Editing a minibinder against an Oceanispirochaeta STAS domain

The starting design is an 81-residue minibinder that lays two helices against a largely helical face of its target, a STAS domain-containing protein from Oceanispirochaeta. Every structure and every effect on binding described here is a computed prediction, not a measurement.

Target: MPPKKQEVLELSGNLDIRQAEDLHETLKKLSSGKTNIVLDFSKAEDIDFAIVQLLFSFKKSLADQKRKLIFKDVNEKVESKIILCDFKSLLQEN

Starting design: MEEIKKIIRLFAKFLKNIAENPEEGKRFMLKLAESIAEYYKDELSDKQIESLKRKAKEYVESKEFSVDGVEDVFFDALFGN

Backbone model:
């Protein structure tokens, strides 16, 4: 039996508001699919609030479709920024 | 400058989607103002940055605060009359 397919988006570098429009367009394309989405942070170095807010909006949109947004390989700095912005629930699976 | 306008429209829409209560909306607005000021400071005058921070603070402290008004407040603060 084939394993369940998940689409993976790799995020890299310093994720800030200047990248928001391009990231949003990419996430919109993934939103048209049907699978859960994995965000791979293995190459991400930092994140700003605007991107955290964008990702939370995307998570809510996927949840309305019964799809999950999964965070993989989040480093200490990125995780601390997400928690500091009061978005700890963003990192939770359901 | 058109990039900043697009960012404001985009995040005003996100704010309506993700804020679950007025206090979350206020917090999100203030954080967004800080992010715009930090990442676009070379494209904004000191007057625009001051106006952005002041009007965002005044709006979140007002009894008229609504996530629906965030876009207009930012546009007024940066480009407005």
């Amino acid at each position: 039996m084939p394993p369940k397919k998940q689409e993976v988006l790799e995020l890299s570098g310093n994720l800030d508001i200047r990248q928001a429009e391009d990231l949003h367009e990419t996430l919109k394309k993934l939103s048209s699919g049907k699978t859960n989405i994995v965000l791979d942070f293995s190459k991400a170095e930092d994140i700003d609030f605007a991107i955290v807010q964008l990702l939370f909006s995307f998570k809510k949109s996927l949840a309305d479709q019964k799809r999950k947004l999964i965070f993989k390989d989040v480093n200490e700095k990125v995780e601390s920024k997400i928690i500091l912005c009061d978005f700890k629930s963003l990192l939770q699976e359901n | 400058m058109e990039e900043i306008k697009k960012i404001i429209r985009l995040f005003a829409k996100f704010l309506k989607n993700i804020a679950e209560n007025p206090e979350e909306g206020k917090r999100f607005m203030l954080k967004l103002a800080e992010s715009i000021a930090e990442y676009y400071k070379d494209e904004l005058s000191d007057k625009q940055i001051e106006s952005l921070k002041r009007k965002a603070k005044e709006y979140v402290e007002s009894k008229e605060f609504s996530v629906d008004g965030v876009e207009d407040v930012f546009f007024d603060a940066l480009f407005g009359n």

On the binder's first helix, Ile7, Leu10, Phe11, Phe14 and Ile18 cover a target surface that includes Ile17, Ala20, His24, Ala50, Leu54 and Phe56. The second helix runs from the target's Asp86, past Phe49 and Asp48, to Arg18. Each trial edits the best design so far, called the parent.

The first trial, S35A/I36F, scores far below the parent. Binder Ser35 hydrogen-bonds to the target's Asp48, while binder Ile36 only grazes target Ile17. The variant has no reliable placement, so the lost hydroxyl and the added ring cannot be judged separately.

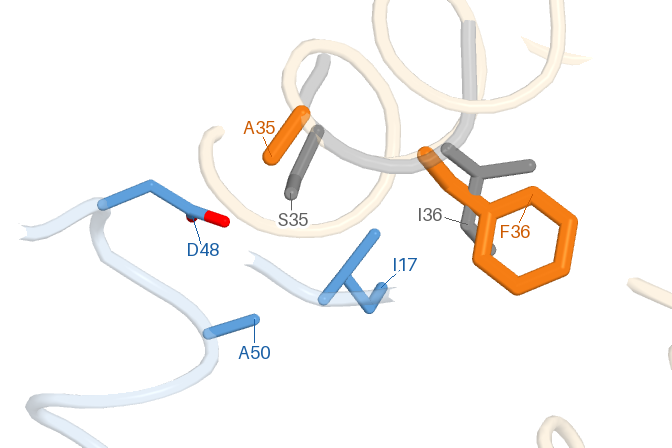
S35A/I36F on the parent's pose near target Ile17, Asp48 and Ala50, with old side chains gray, new ones orange and target residues blue. These views use one predicted model apiece and draw its polar contacts as dashes; the text counts only contacts that most of the models share.

S35F/I36W also scores far below the parent, with no dependable pose. It gives up the same bond to Asp48 and adds two bulky rings. Crowding is plausible, though neither edit can be singled out.

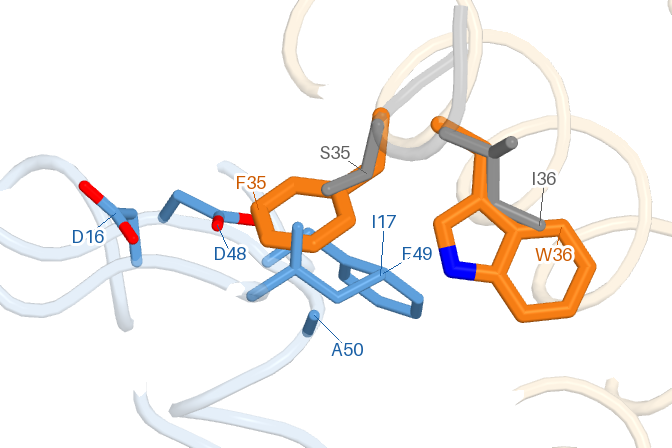
S35F/I36W on the parent's pose, beside target Ile17, Asp48 and Phe49.

With Y39D, the design scores far below the parent and its position becomes uncertain. Binder Tyr39 lies against the target's Asp16, Ile17 and Asp48, with a backbone hydrogen bond to Arg18. Aspartate probably sacrifices that packing while bringing negative charge close to two carboxylates.

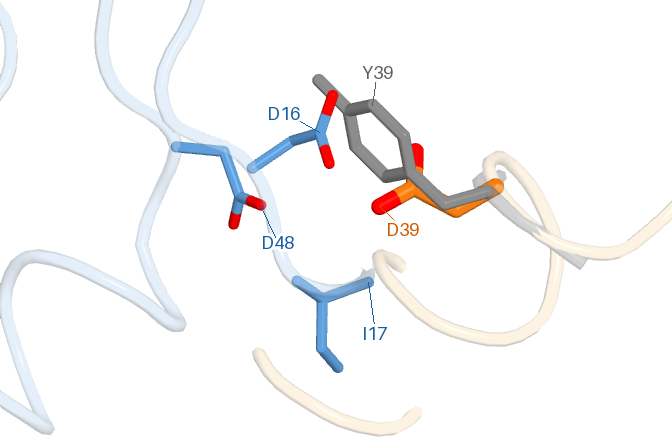
Y39D on the parent's pose, with target Asp16, Ile17 and Asp48.

Next door, Y40D scores far below the parent. Binder Tyr40 rests on the target's Arg18. An acid might be expected to pair with that arginine, but no convincing complex emerges, suggesting that the ring's broad surface matters more.

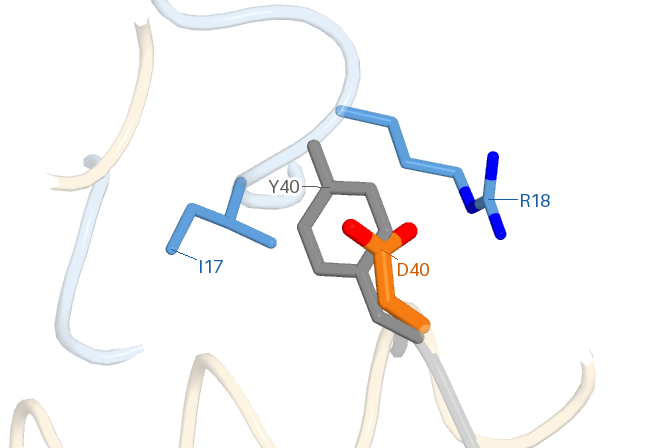
Y40D on the parent's pose, next to target Ile17 and Arg18.

F14R scores far below the parent, leaving the binder without a well-defined seat. Its Phe14 nestles against the target's His24, Leu54 and Ser57, where arginine would probably have to bury a charge in place of a nonpolar ring.

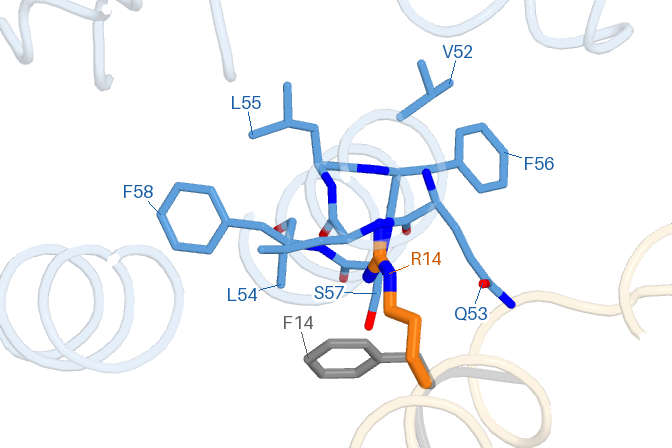
F14R on the parent's pose, facing target Gln53, Leu54 and Ser57.

K31R scores about level with the parent, which stays. Like lysine, the arginine leans on the target's Phe49, and it also reaches Cys85 and hydrogen-bonds to its backbone. Elsewhere, binder Glu20 forms a salt bridge with target Lys60. These additions bring no clear predicted benefit.

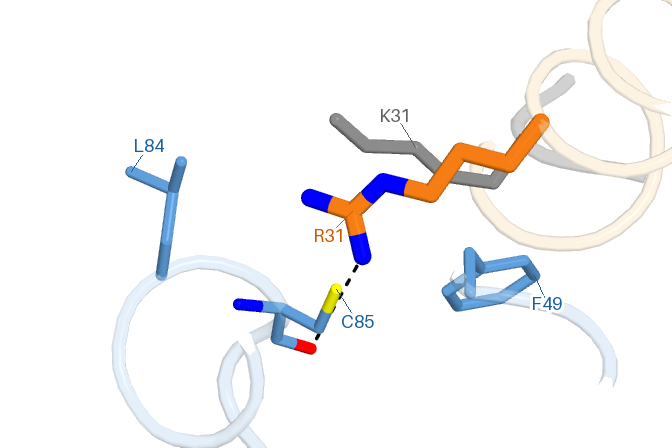
K31R beside target Phe49, Leu84 and Cys85.

K6R/K31N scores above the parent and replaces it. Binder Lys6 hardly reached the target's Glu21, whereas Arg6 lies against it and forms a salt bridge. Binder Asn31 keeps the contact with target Phe49, and packing on target Gln53 shifts from binder Phe11 to Phe28. The new charge pair is an attractive explanation, but the two edits are not tested apart.

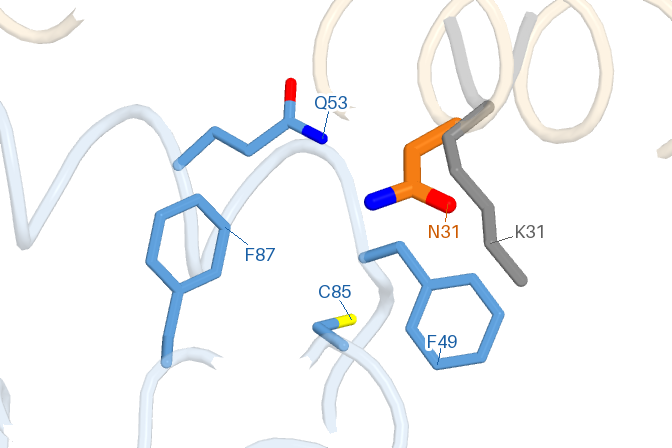
The K31N edit, with target Phe49, Gln53, Cys85 and Phe87.

S35K scores far below the new parent. Here binder Ser35 touches the target's Ile17 as well as bonding to Asp48. Lysine could in principle pair with that aspartate, yet no credible pose results. With the earlier double edits, this suggests a tight spot suited to a small hydrogen-bonding side chain.

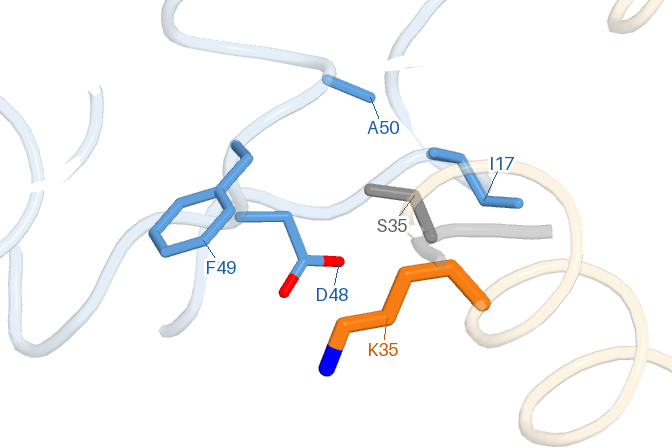
S35K among target Ile17, Asp48, Phe49 and Ala50.

The Y40R variant scores far below the parent and cannot be placed with confidence. Binder Tyr40 now covers the target's Ile17 and Arg18. Repulsion from Arg18 may contribute, but since aspartate also fared badly, loss of the aromatic ring is the simpler shared explanation.

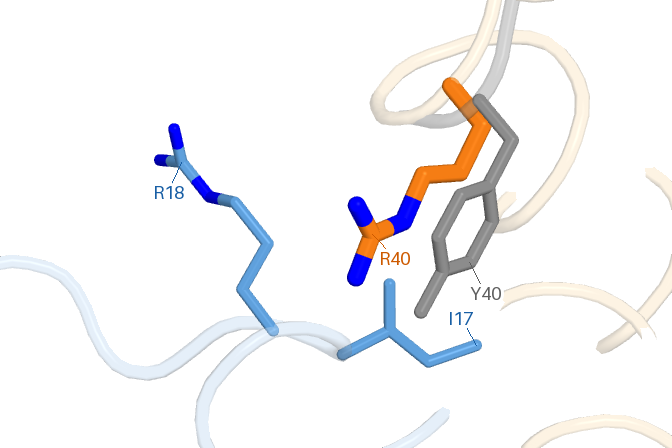
Y40R next to target Ile17 and Arg18.

Y39V scores below the parent. Valine touches the target's Ile17 and Arg18 and keeps the backbone bond to Arg18, but loses tyrosine's reach to Asp16 and Asp48. Binder Ser35 gains a bond to the backbone of target Ala50, while binder Phe14 and Ile18 slip off target Ser57 and Phe56, respectively. A small nonpolar residue seems to do part of the ring's job, which would explain a milder loss than with aspartate.

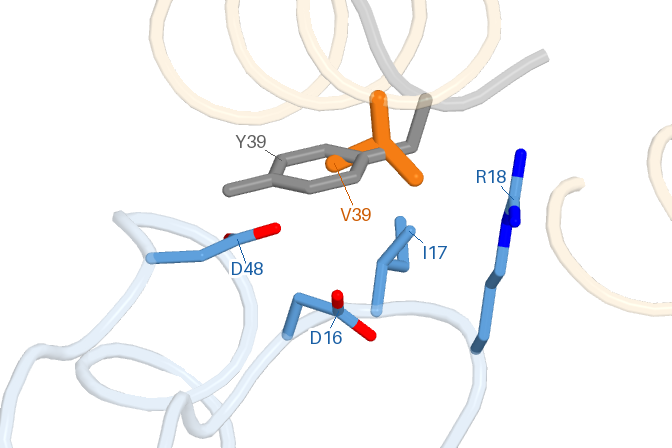
Y39V with target Asp16, Ile17, Arg18 and Asp48.

F28N scores far above the parent and is carried forward. Binder Phe28 pressed against the target's Gln53; with asparagine, that contact becomes a hydrogen bond involving the backbone. Binder Ile7 also picks up target Glu21, and binder Tyr39 picks up target Arg18. Perhaps a smaller, polar residue suits the glutamine and lets both helices settle, although the contacts only partly explain so large a gain.

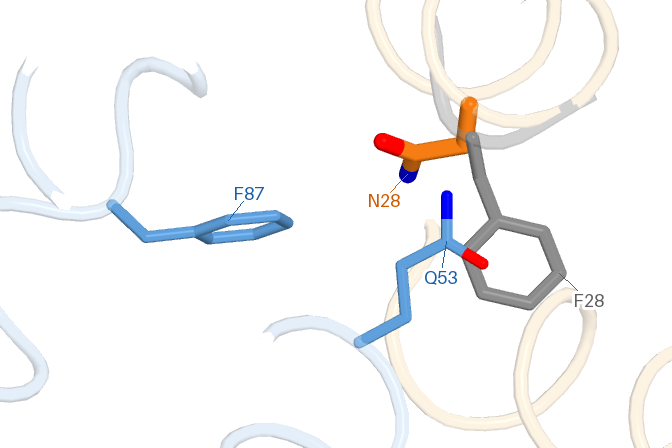
F28N near target Gln53 and Phe87.

I18Y/N31W scores far below this parent. Binder Ile18 fits among the target's Gln53, Phe56, Ser57 and Phe87. Tyrosine keeps only Ser57 of these and instead meets Lys60, with a backbone hydrogen bond. Binder Trp31 retains target Phe49 and adds Cys85, while binder Asn17 loses its bonds to target Ser57 and Lys60. The added bulk may disturb the first helix, but either edit could be responsible.

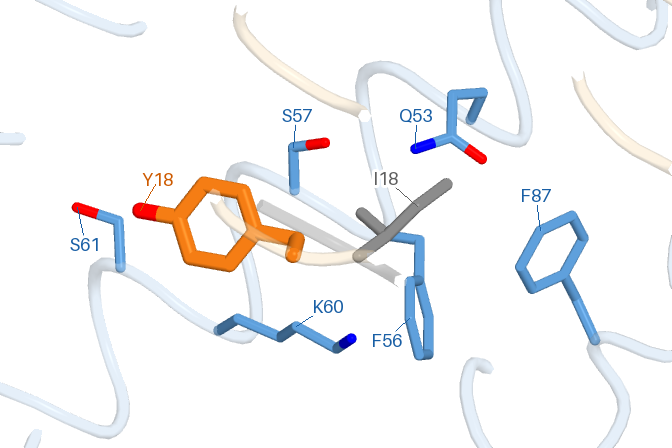
The I18Y edit, with target Gln53, Phe56, Ser57, Lys60 and Phe87.

F11L scores far below the parent. Binder Phe11 spans the target's Ile17, Ala20, Ala50 and Leu54. Leucine loses Ala20 and Leu54, though it gains a backbone bond to Gln53. Binder Leu10 now touches target Ala20 and binder Asn28 touches target Phe49, but binder Asn17 lets go of target Ser57. Leucine is apparently too small to fill this hydrophobic hollow.

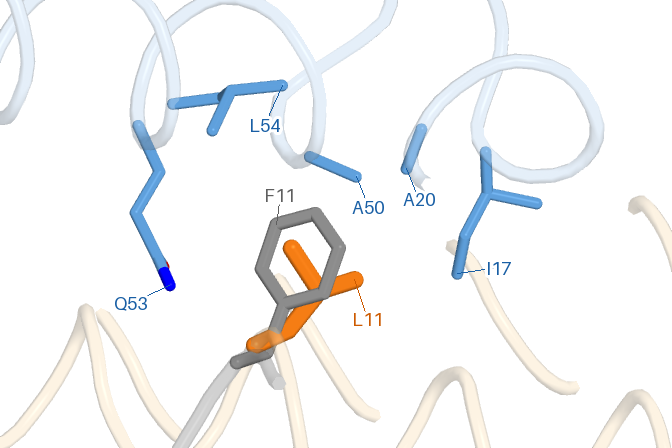
F11L amid target Ile17, Ala20, Ala50, Gln53 and Leu54.

Paired as F11L/N31R, the edits score far below the parent. Binder Leu11 again misses the target's Ala20 and Leu54, and binder Ile7 and Leu10 leave target Glu21. Binder Arg31 reaches target Cys85 and its backbone as before, without rescuing the design. F11L alone is enough for a loss of this order.

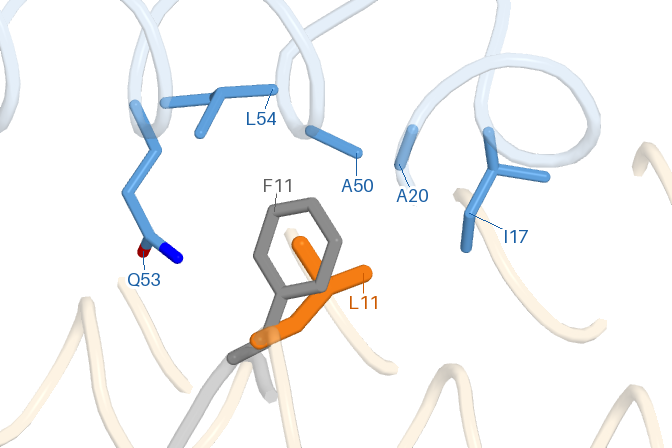
The F11L edit of F11L/N31R, with target Ile17, Ala20, Ala50 and Leu54.

N17A scores below the parent. Binder Asn17 hydrogen-bonds to the side chain and backbone of the target's Ser57 and has a backbone bond to Lys60, whereas alanine only brushes those residues. Binder Ile18 takes up a backbone bond to Lys60, but that does not seem to compensate for losing the polar anchor at Ser57.

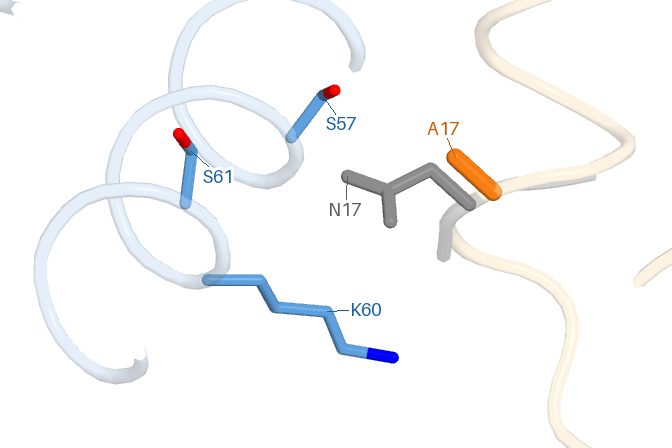
N17A opposite target Ser57, Lys60 and Ser61.

R27Y scores much the same as the parent and is not kept. Binder Arg27 forms a salt bridge with the target's Asp86. Tyrosine instead rests on target Leu84 and Cys85 and hydrogen-bonds to the Leu84 backbone, apparently an even exchange.

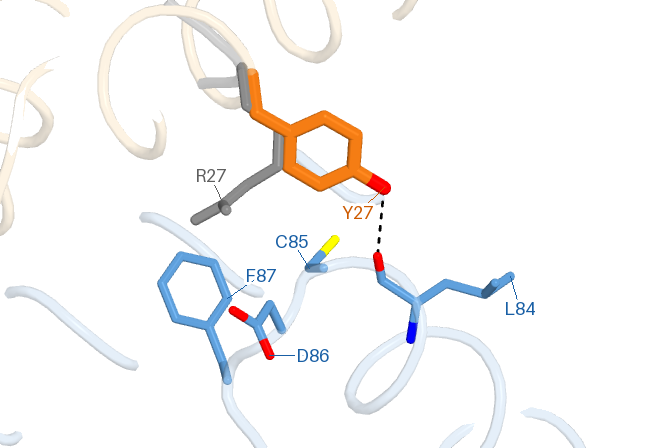
R27Y alongside target Leu84, Cys85 and Asp86.

N17H scores above the parent and takes its place. Histidine preserves asparagine's hydrogen bonds to the target's Ser57 and Lys60 while laying its ring against both and against Ser61. Binder Arg27 also gains a bond to the backbone of target Cys85. Set beside alanine, this suggests that the position rewards hydrogen bonding, and more so with added surface.

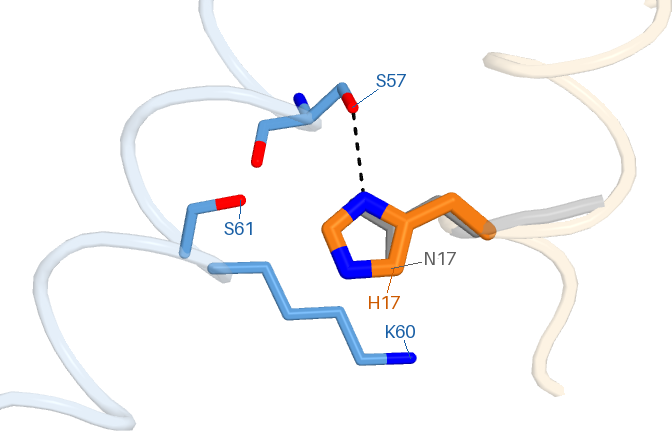
N17H opposite target Ser57, Lys60 and Ser61.

The best design overall carries K6R/N17H/F28N/K31N. It scores far above the start and has a confidently predicted interface.

Final design: MEEIKRIIRLFAKFLKHIAENPEEGKRNMLNLAESIAEYYKDELSDKQIESLKRKAKEYVESKEFSVDGVEDVFFDALFGN

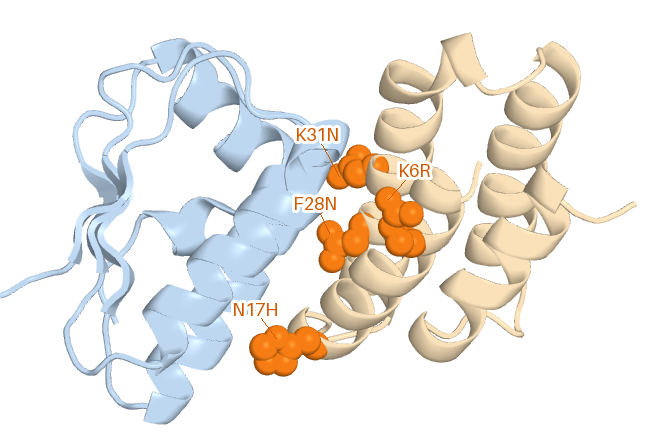
The final complex, with the target pale blue, the binder pale orange and the side chains changed from the start as orange spheres.

The predictions favor a binder that covers this target with aromatic rings: Phe11 over the target's Ile17, Ala20, Ala50 and Leu54, Phe14 over His24 and Leu54, and Tyr39 and Tyr40 around Ile17 and Arg18. Binder Ile18 completes the nonpolar contact at target Phe56 and Phe87, though it was never edited alone.

Among those anchors, the models prefer polar residues of fitting size: serine at binder position 35 for target Asp48, asparagine at 28 for Gln53, and histidine at 17 for Ser57 and Lys60. Arginine at 6, facing target Glu21, is favored in combination with asparagine at 31, and positions 27 and 31 allow some variety. The changes to avoid, by these predictions, are charges at 14, 39 or 40, smaller side chains at 11, 17 or 39, and bulk at 28 or 35.